The starting design was a 120-residue nanobody (VHH) directed at a HicA family toxin from a type II toxin-antitoxin system of Macrococcus. Binding effects described here are model predictions, as are the structures, and experiments might show something different.

Target sequence: MRKNFRQIRRILLKNGFIEMPKRGKGGHIMFFNPVTKRKLTLPSHSKDVGVGLEKEIWKQAGLDDQNL

Starting nanobody: QVQLQESGGGLVQAGGSLRLSCAASGSTSGIYIMGWYRQAPGKQRELVAHSLRGGITIYADSVKGRFTISRDNAKNTVYLQMNSLKPEDTAVYYCNAISQYSETELEEYWGQGTQVTVSS

This is the structural model for those sequences.
């Protein structure tokens, strides 16, 4: 099942990420985990995220997709 | 481009209190997160507390209820009030600041550390 931005955001927040404030002109938001020091930047729109991109997001976040 | 200077460490008896301070100077306008990590001998550095610019605070479970982080935005200074200190709180405490300067880039700054020693 594909996830949208809000669902991915919810998972990141549950797993220790902080949502950084919006910056610049683009519609992107950075998430940062102060414990693991991992960061990633996502488009801040609600469209469905493809399965391939979702897997890359979990890899960059250091999350096992079997637990999501 | 940001310098962090800690103060307030020292030797204290178990059950006692200390207050750490960390003042940021330089290009401070982009700083969003300020806080504290600690590292005991032979252990990895661990998060103690963070304060986000908007007032949200985050604490490690081991210090909740005993430590309080606070922030003075006018002075670019963060404080850690440490109460009910235990010998296991003995560590070097490092100030940490996170500045975001683009959608994709952040910069992390560290102080030199201040020793806290809690004797039984």
């Amino acid at each position: 099942m594909r996830k949208n931005f809000r669902q991915i955001r919810r998972i990141l927040l549950k797993n220790g990420f902080i949502e950084m404030p919006k910056r610049g002109k683009g519609g992107h938001i950075m998430f940062f985990n102060p414990v693991t020091k991992r960061k990633l930047t996502l488009p801040s729109h609600s469209k469905d995220v493809g399965v391939g991109l979702e897997k890359e997001i979990w890899k960059q976040a250091g999350l096992d997709d079997q637990n999501l | 481009q940001v310098q962090l200077q800690e103060s307030g460490g020292g030797l204290v008896q178990a059950g006692g209190s200390l207050r750490l301070s960390c003042a940021a100077s330089g290009s401070t306008s982009g700083i969003y997160i300020m806080g504290w990590y600690r590292q005991a001998p032979g252990k990895q550095r661990e998060l103690v507390a963070h304060s986000l610019r908007g007032g949200i605070t985050i604490y490690a479970d081991s210090v909740k209820g005993r430590f309080t982080i606070s922030r003075d935005n006018a002075k670019n200074t963060v404080y850690l009030q440490m109460n009910s200190l235990k010998p296991e709180d003995t560590a070097v405490y490092y100030c940490n600041a996170i500045s975001q300067y683009s959608e994709t880039e952040l910069e992390e700054y560290w102080g030199q550390g201040t020793q806290v020693t809690v004797s039984s």

Residues are numbered sequentially along each chain, without an antibody numbering scheme. CDR3 lay across the target's strands, with binder I98 and L106 against target F32, while binder Q100 and E103 reached the loop bearing target R23. CDR1 covered the target's M20 and P21, and CDR2 met its I18 and P34. Framework Y37 hydrogen-bonded to target K37, which also formed a salt bridge with binder E108.

Each round made replacements in the reference, the best design up to that point, and was judged against it.

## Round 1: positions 100 and 104

With Q100→E + T104→I in CDR3, predicted affinity matched the starting design, which remained the reference. Glutamate 100 rested on target P21, giving up glutamine's contacts with M20 and R23, and isoleucine 104 lost the backbone hydrogen bond to target K39. New contacts from binder Y101 to target M20 and P21 may have compensated.

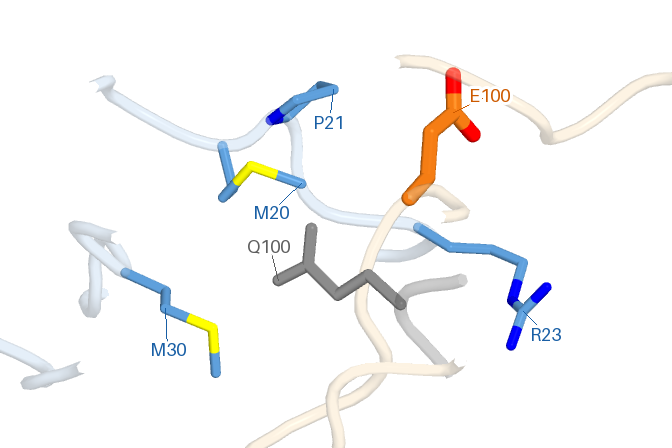
Q100→E near target M20, P21, R23 and M30, with the old side chain gray, the new one orange and target residues blue. These views use one predicted model apiece and draw its polar contacts as dashes; only those that persist from model to model count as bonds in the text.

## Round 2: positions 32 and 50

With Y32→I + H50→N, the binder was expected to hold the target much as before, and neither was kept. In CDR1, isoleucine covered target M20 and P21 as tyrosine had, suggesting that this contact needed no aromatic ring. In CDR2, asparagine exchanged histidine's packing against target P34 for a hydrogen bond to its backbone.

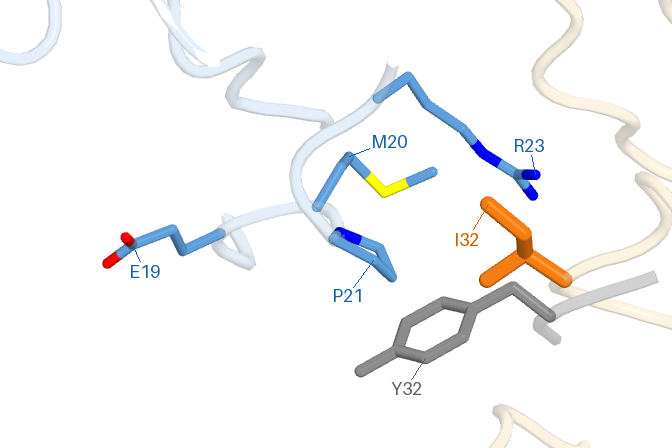
Y32→I with target E19, M20, P21 and R23.

## Round 3: positions 32 and 104

Introducing Y32→M + T104→F produced no net change in predicted binding, so the reference stood. Methionine 32 extended the contact with target M20 and P21 to R23. Phenylalanine 104 added target H28 and preserved the hydrogen bond to K39, which depends on the binder's main chain. The extra contact brought no evident benefit.

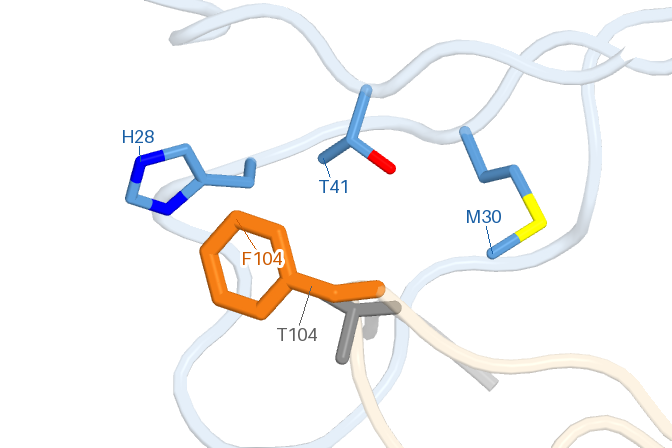
T104→F with target H28, M30 and T41.

## Round 4: positions 32 and 108

Once Y32→M + E108→V were introduced, the design became a tighter binder in the model and took over as the reference. The pose shifted. Position 108 in CDR3 gave up its salt bridge with target K37 and settled, as valine, against F32 and P34. Methionine 32 touched only target P21, while binder Y37 lost its hydrogen bonds and moved onto target V35.

A small hydrophobic side chain plausibly suited the F32 and P34 patch better than a charged one, though neither replacement was tested alone.

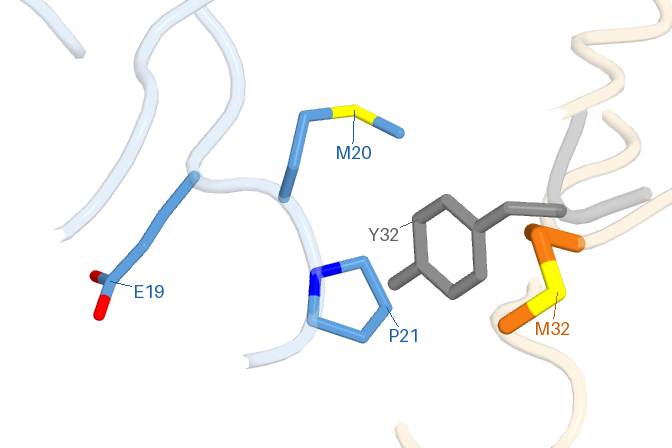
Y32→M with target E19, M20 and P21.

## Round 5: positions 98 and 102

The binder with I98→F + S102→F was predicted to be much weaker and was dropped. It could not be placed reliably on the target, so its contacts were unknown. Isoleucine 98 had sat against target F32 and P34, whereas serine 102 only grazed R23. Crowding at 98 is a possible explanation, but either new ring could have been responsible.

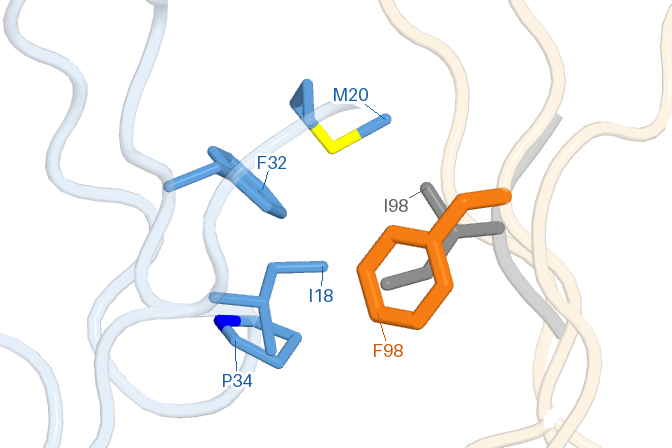
I98→F with target I18, M20, F32 and P34.

## Round 6: positions 32 and 101

For M32→Y + Y101→I, computed affinity fell below the reference, and the pair was discarded. The restored tyrosine 32 regained target M20 alongside P21, while position 101 lost its faint contact with target R23. These small differences did not explain the decline.

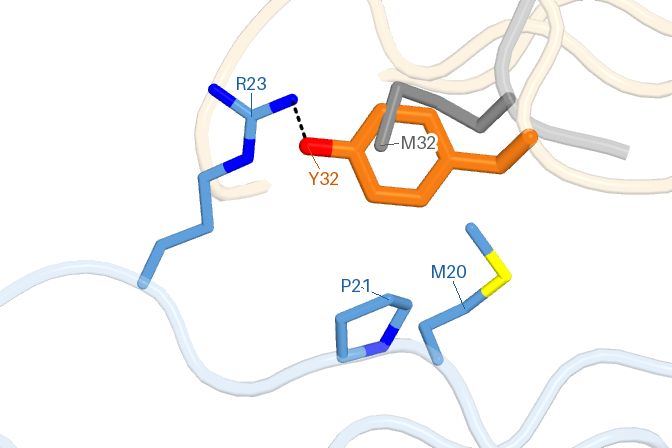
M32→Y with target M20, P21 and R23.

## Round 7: positions 98 and 100

With I98→L + Q100→Y, the binder was expected to bind less avidly, so the reference was retained. Leucine 98 added target M20 to F32 and P34, and tyrosine 100 spread from R23 onto M20 and M30. Binder V108, however, lost target P34. The reshaped side chains may have disturbed the neighboring fit despite touching more of the target.

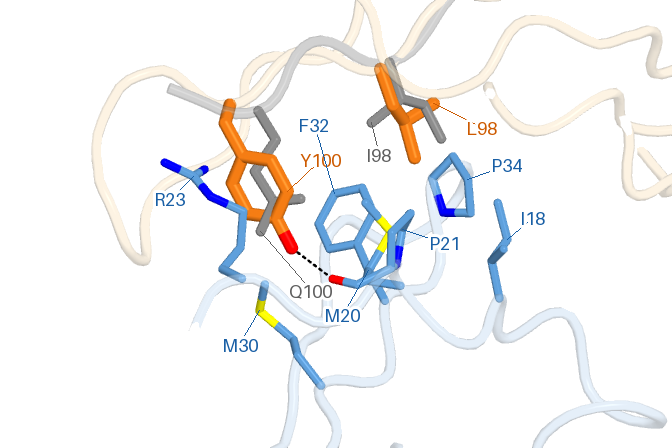
I98→L + Q100→Y with target I18, M20, P21, R23, M30, F32 and P34.

## Round 8: positions 101 and 102

Introducing Y101→P + S102→N left predicted binding about level, and neither was adopted. Both CDR3 positions had only brushed target R23. Proline gained a backbone hydrogen bond to it while asparagine stayed peripheral, suggesting that these side chains contributed little.

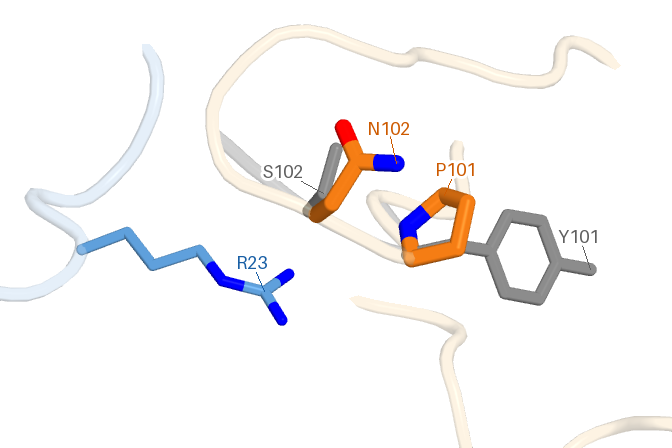
Y101→P + S102→N with target R23.

## Round 9: positions 52 and 104

L52→F + T104→D made the design a tighter binder in the model, and both were carried forward. In CDR2, leucine 52 had lacked a stable contact, whereas phenylalanine reached target P21; aromatic rings often sit well against proline. Aspartate 104 kept the backbone hydrogen bond to target K39, and binder V108 gained target K37. The negative charge may have suited this basic target, but no salt bridge appeared at 104, and the credit could not be divided.

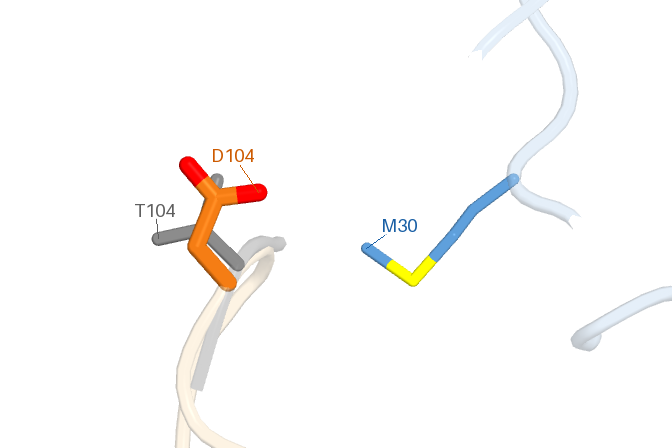
T104→D with target M30.

## Round 10: positions 98 and 106

The binder with I98→S + L106→V came out far weaker in the prediction and was set aside. No dependable pose emerged. Both original side chains had leaned on target F32, with isoleucine also meeting P34 and leucine K39. Shrinking both, and making one polar, probably stripped away central hydrophobic contact.

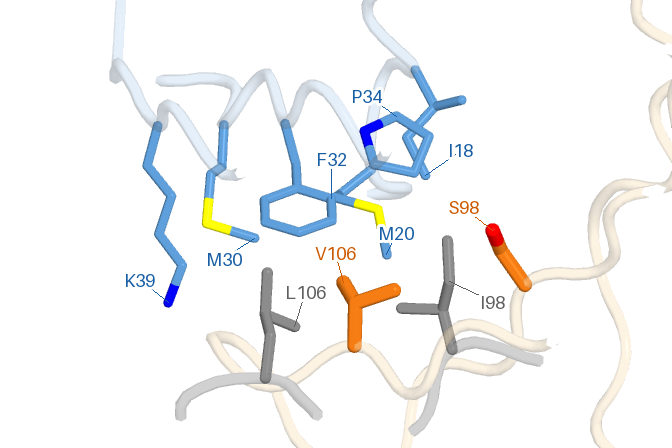
I98→S + L106→V with target I18, M20, M30, F32, P34 and K39.

## Round 11: positions 32 and 96

For M32→W + N96→S, predicted affinity decreased, leaving the reference in place. Tryptophan 32 made fuller contact with target P21 than methionine had, while serine 96, at the base of CDR3, lost asparagine's light touch on target P34. The contacts offered no clear cause.

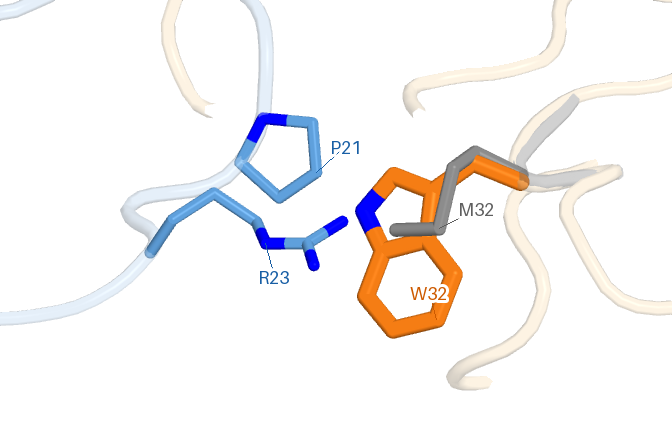
M32→W with target P21 and R23.

## Round 12: position 106

With L106→I, the binder was expected to bind about as before, and leucine was retained. Isoleucine held target F32 but lost K39, and binder I98 slipped off F32. A hydrophobic side chain of the same size seemed sufficient here despite its different branching.

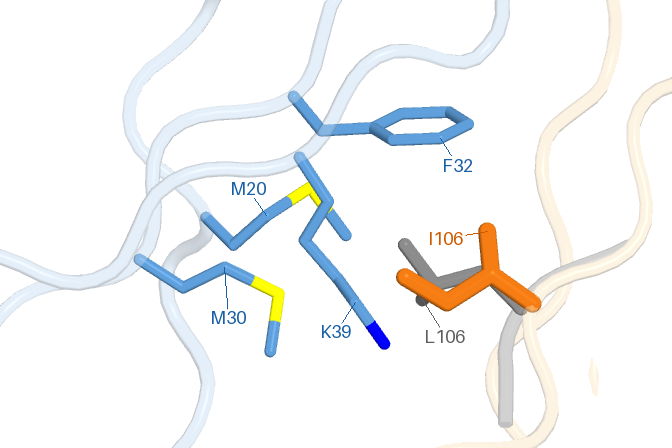
L106→I with target M20, M30, F32 and K39.

## Round 13: position 103

Introducing E103→S made no net difference to computed binding, and it was not kept. In this pose glutamate only skimmed target K25 and M30, and serine was equally marginal near R23 and M30. The acid had apparently been contributing little.

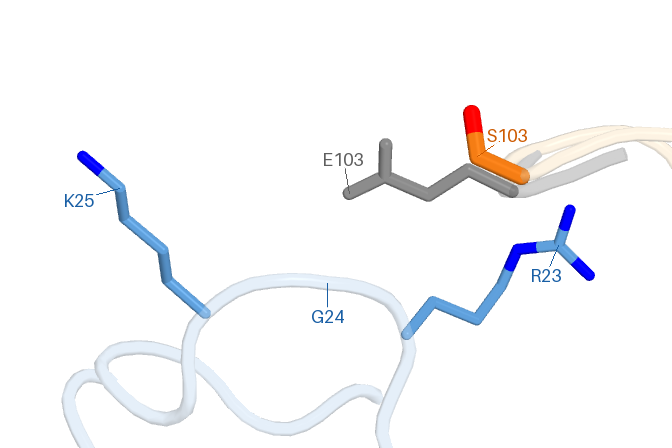
E103→S with target R23, G24 and K25.

## Round 14: position 103

Once E103→F was introduced, the design became a tighter binder by prediction and was made the reference. Where glutamate had hardly engaged, the ring nestled among target R23, G24, H28, I29, M30 and T41, between the loop and the strands. Binder Q100 shifted to target M20 and hydrogen-bonded to the backbone of K22, and binder F52 moved from target P21 to I18.

This single replacement accounted for the gain. Since serine had changed nothing, the likely cause was filling the site with a large nonpolar group rather than removing the charge.

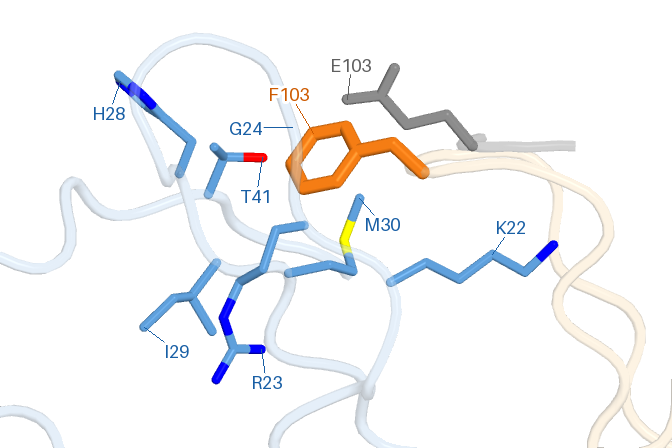
E103→F with target K22, R23, G24, H28, I29, M30 and T41.

## Round 15: positions 33 and 100

The binder with I33→L + Q100→R was predicted to be far weaker than the reference and was rejected. Leucine 33 in CDR1 left target M20 and merely grazed I18. Arginine 100 traded the hydrogen bond to target K22 for one to the P21 backbone and put its positive charge beside target R23. Binder F103 lost target R23, G24 and H28, so repulsion may have unsettled the aromatic site.

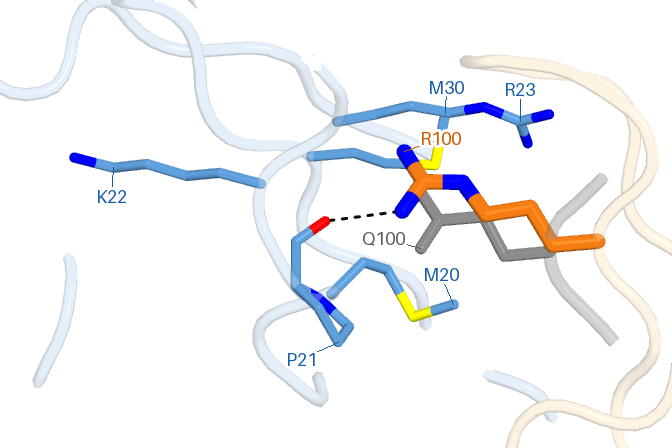
Q100→R with target M20, P21, K22, R23 and M30.

## Round 16: positions 103 and 106

For F103→D + L106→E, modelled affinity dropped sharply, and neither was carried forward. Aspartate 103 formed a salt bridge with target R23. Glutamate 106 formed another with K39 while lying against M30 and F32. These charge pairs apparently could not repay the loss of the ring's broad contact and the cost of placing an acid on a hydrophobic surface.

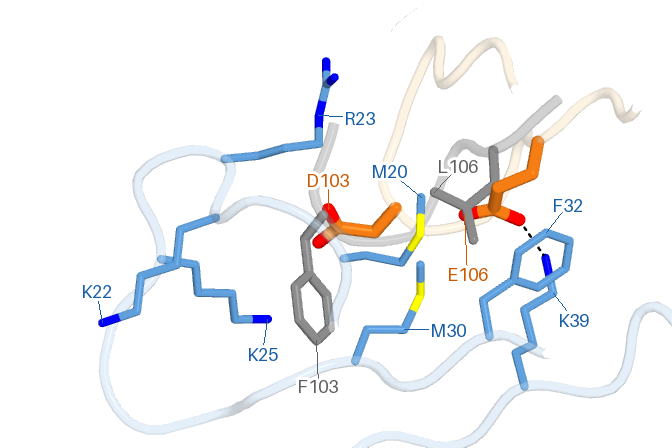
F103→D + L106→E with target M20, K22, R23, K25, M30, F32 and K39.

## Round 17: positions 100 and 105

With Q100→R + E105→D, the binder was expected to bind less avidly, and the reference stayed. Neither acid at 105 made lasting contact with the target. Arginine 100 again sat near target R23 and lost the bond to K22, while binder F103 lost target G24 and I29. The recurrence pointed toward arginine as the likelier cause.

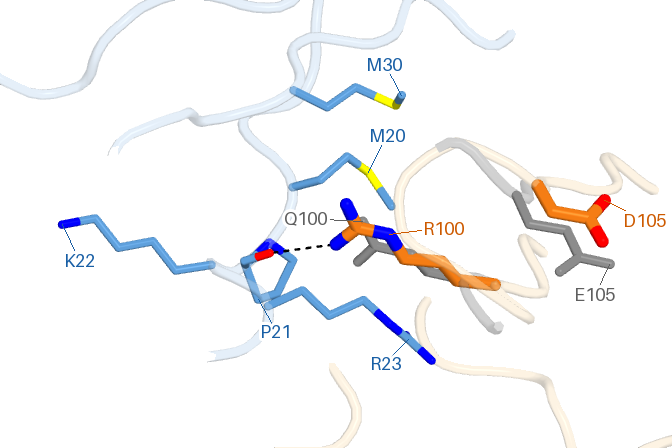
Q100→R + E105→D with target M20, P21, K22, R23 and M30.

## Round 18: position 33

Introduced alone, I33→L produced no net change in predicted binding, so isoleucine remained. Leucine kept target M20 and added I18. This tolerance suggested that the large loss in round 15 came from arginine 100, alone or in combination with leucine 33.

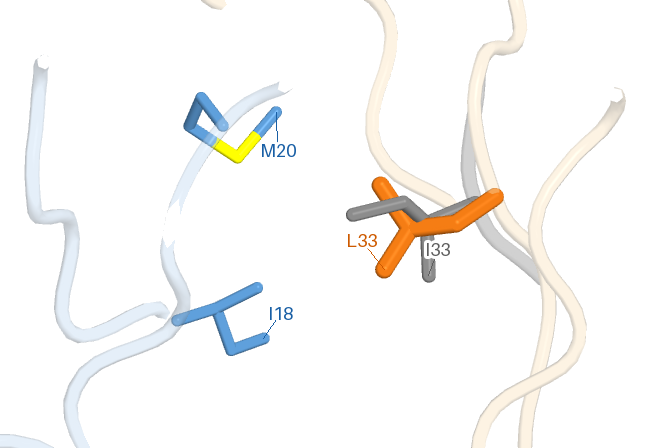
I33→L with target I18 and M20.

## Round 19: positions 100 and 103

Q100→R + F103→D made the design a much weaker binder in the model, and both were discarded. Arginine 100 once more brought like charge close to target R23. Aspartate 103 scarcely reached that residue and replaced none of the ring's packing. Both effects probably contributed.

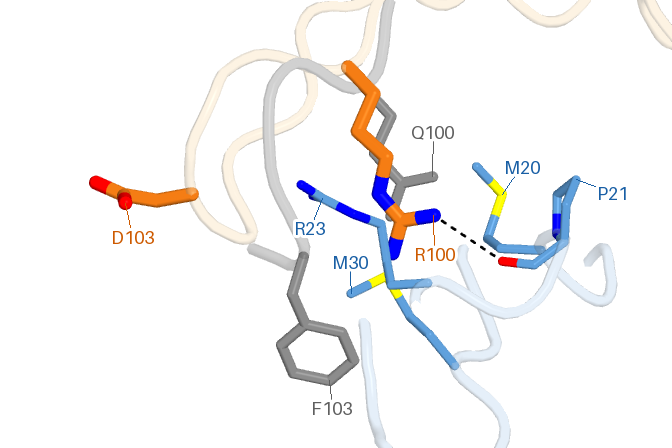
F103→D + Q100→R with target M20, P21, R23 and M30, the old binder laid onto the new pose.

## What the target favored

The best design was the one from round 14, carrying Y32→M + L52→F + E103→F + T104→D + E108→V. Its predicted binding was far better than that of the starting design, though the modelled interface was only moderately certain.

Final nanobody: QVQLQESGGGLVQAGGSLRLSCAASGSTSGIMIMGWYRQAPGKQRELVAHSFRGGITIYADSVKGRFTISRDNAKNTVYLQMNSLKPEDTAVYYCNAISQYSFDELEVYWGQGTQVTVSS

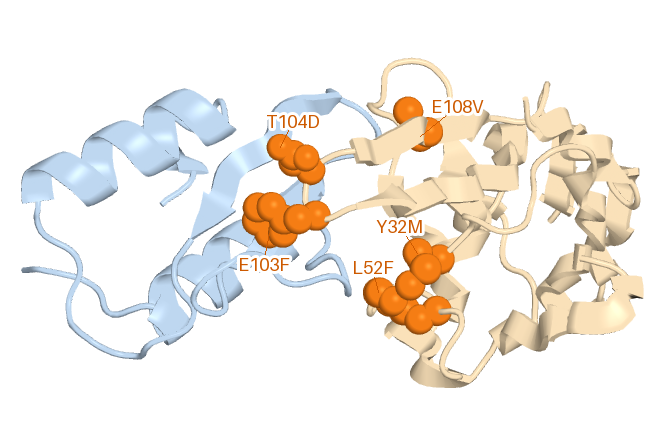
The final complex, with the target pale blue, the binder pale orange and side chains that differ from the start as orange spheres.

The predictions favored a largely hydrophobic interface carried by CDR3. Phenylalanine at binder position 103, between the target's R23 loop and the strands bearing M30 and T41, had the clearest support. Around target F32 and P34, they favored isoleucine at 98, leucine or isoleucine at 106 and valine at 108. Every pair that changed I98 fared worse, whether its substitute was larger, smaller or differently branched.

Along target I18, M20 and P21, the favored binder residues were methionine at 32, isoleucine or leucine at 33 and phenylalanine at 52. Glutamine suited 100, where it bonded to the backbone of target K22, and aspartate at 104 preserved the main-chain bond to target K39. The choices at 32, 52, 104 and 108 were supported only as parts of pairs.

The predictions argued against arginine at 100, next to target R23, and against exchanging the hydrophobic side chains at 103 and 106 for acids. Although this target is rich in lysine and arginine, close nonpolar fit appeared to count for more than salt bridges.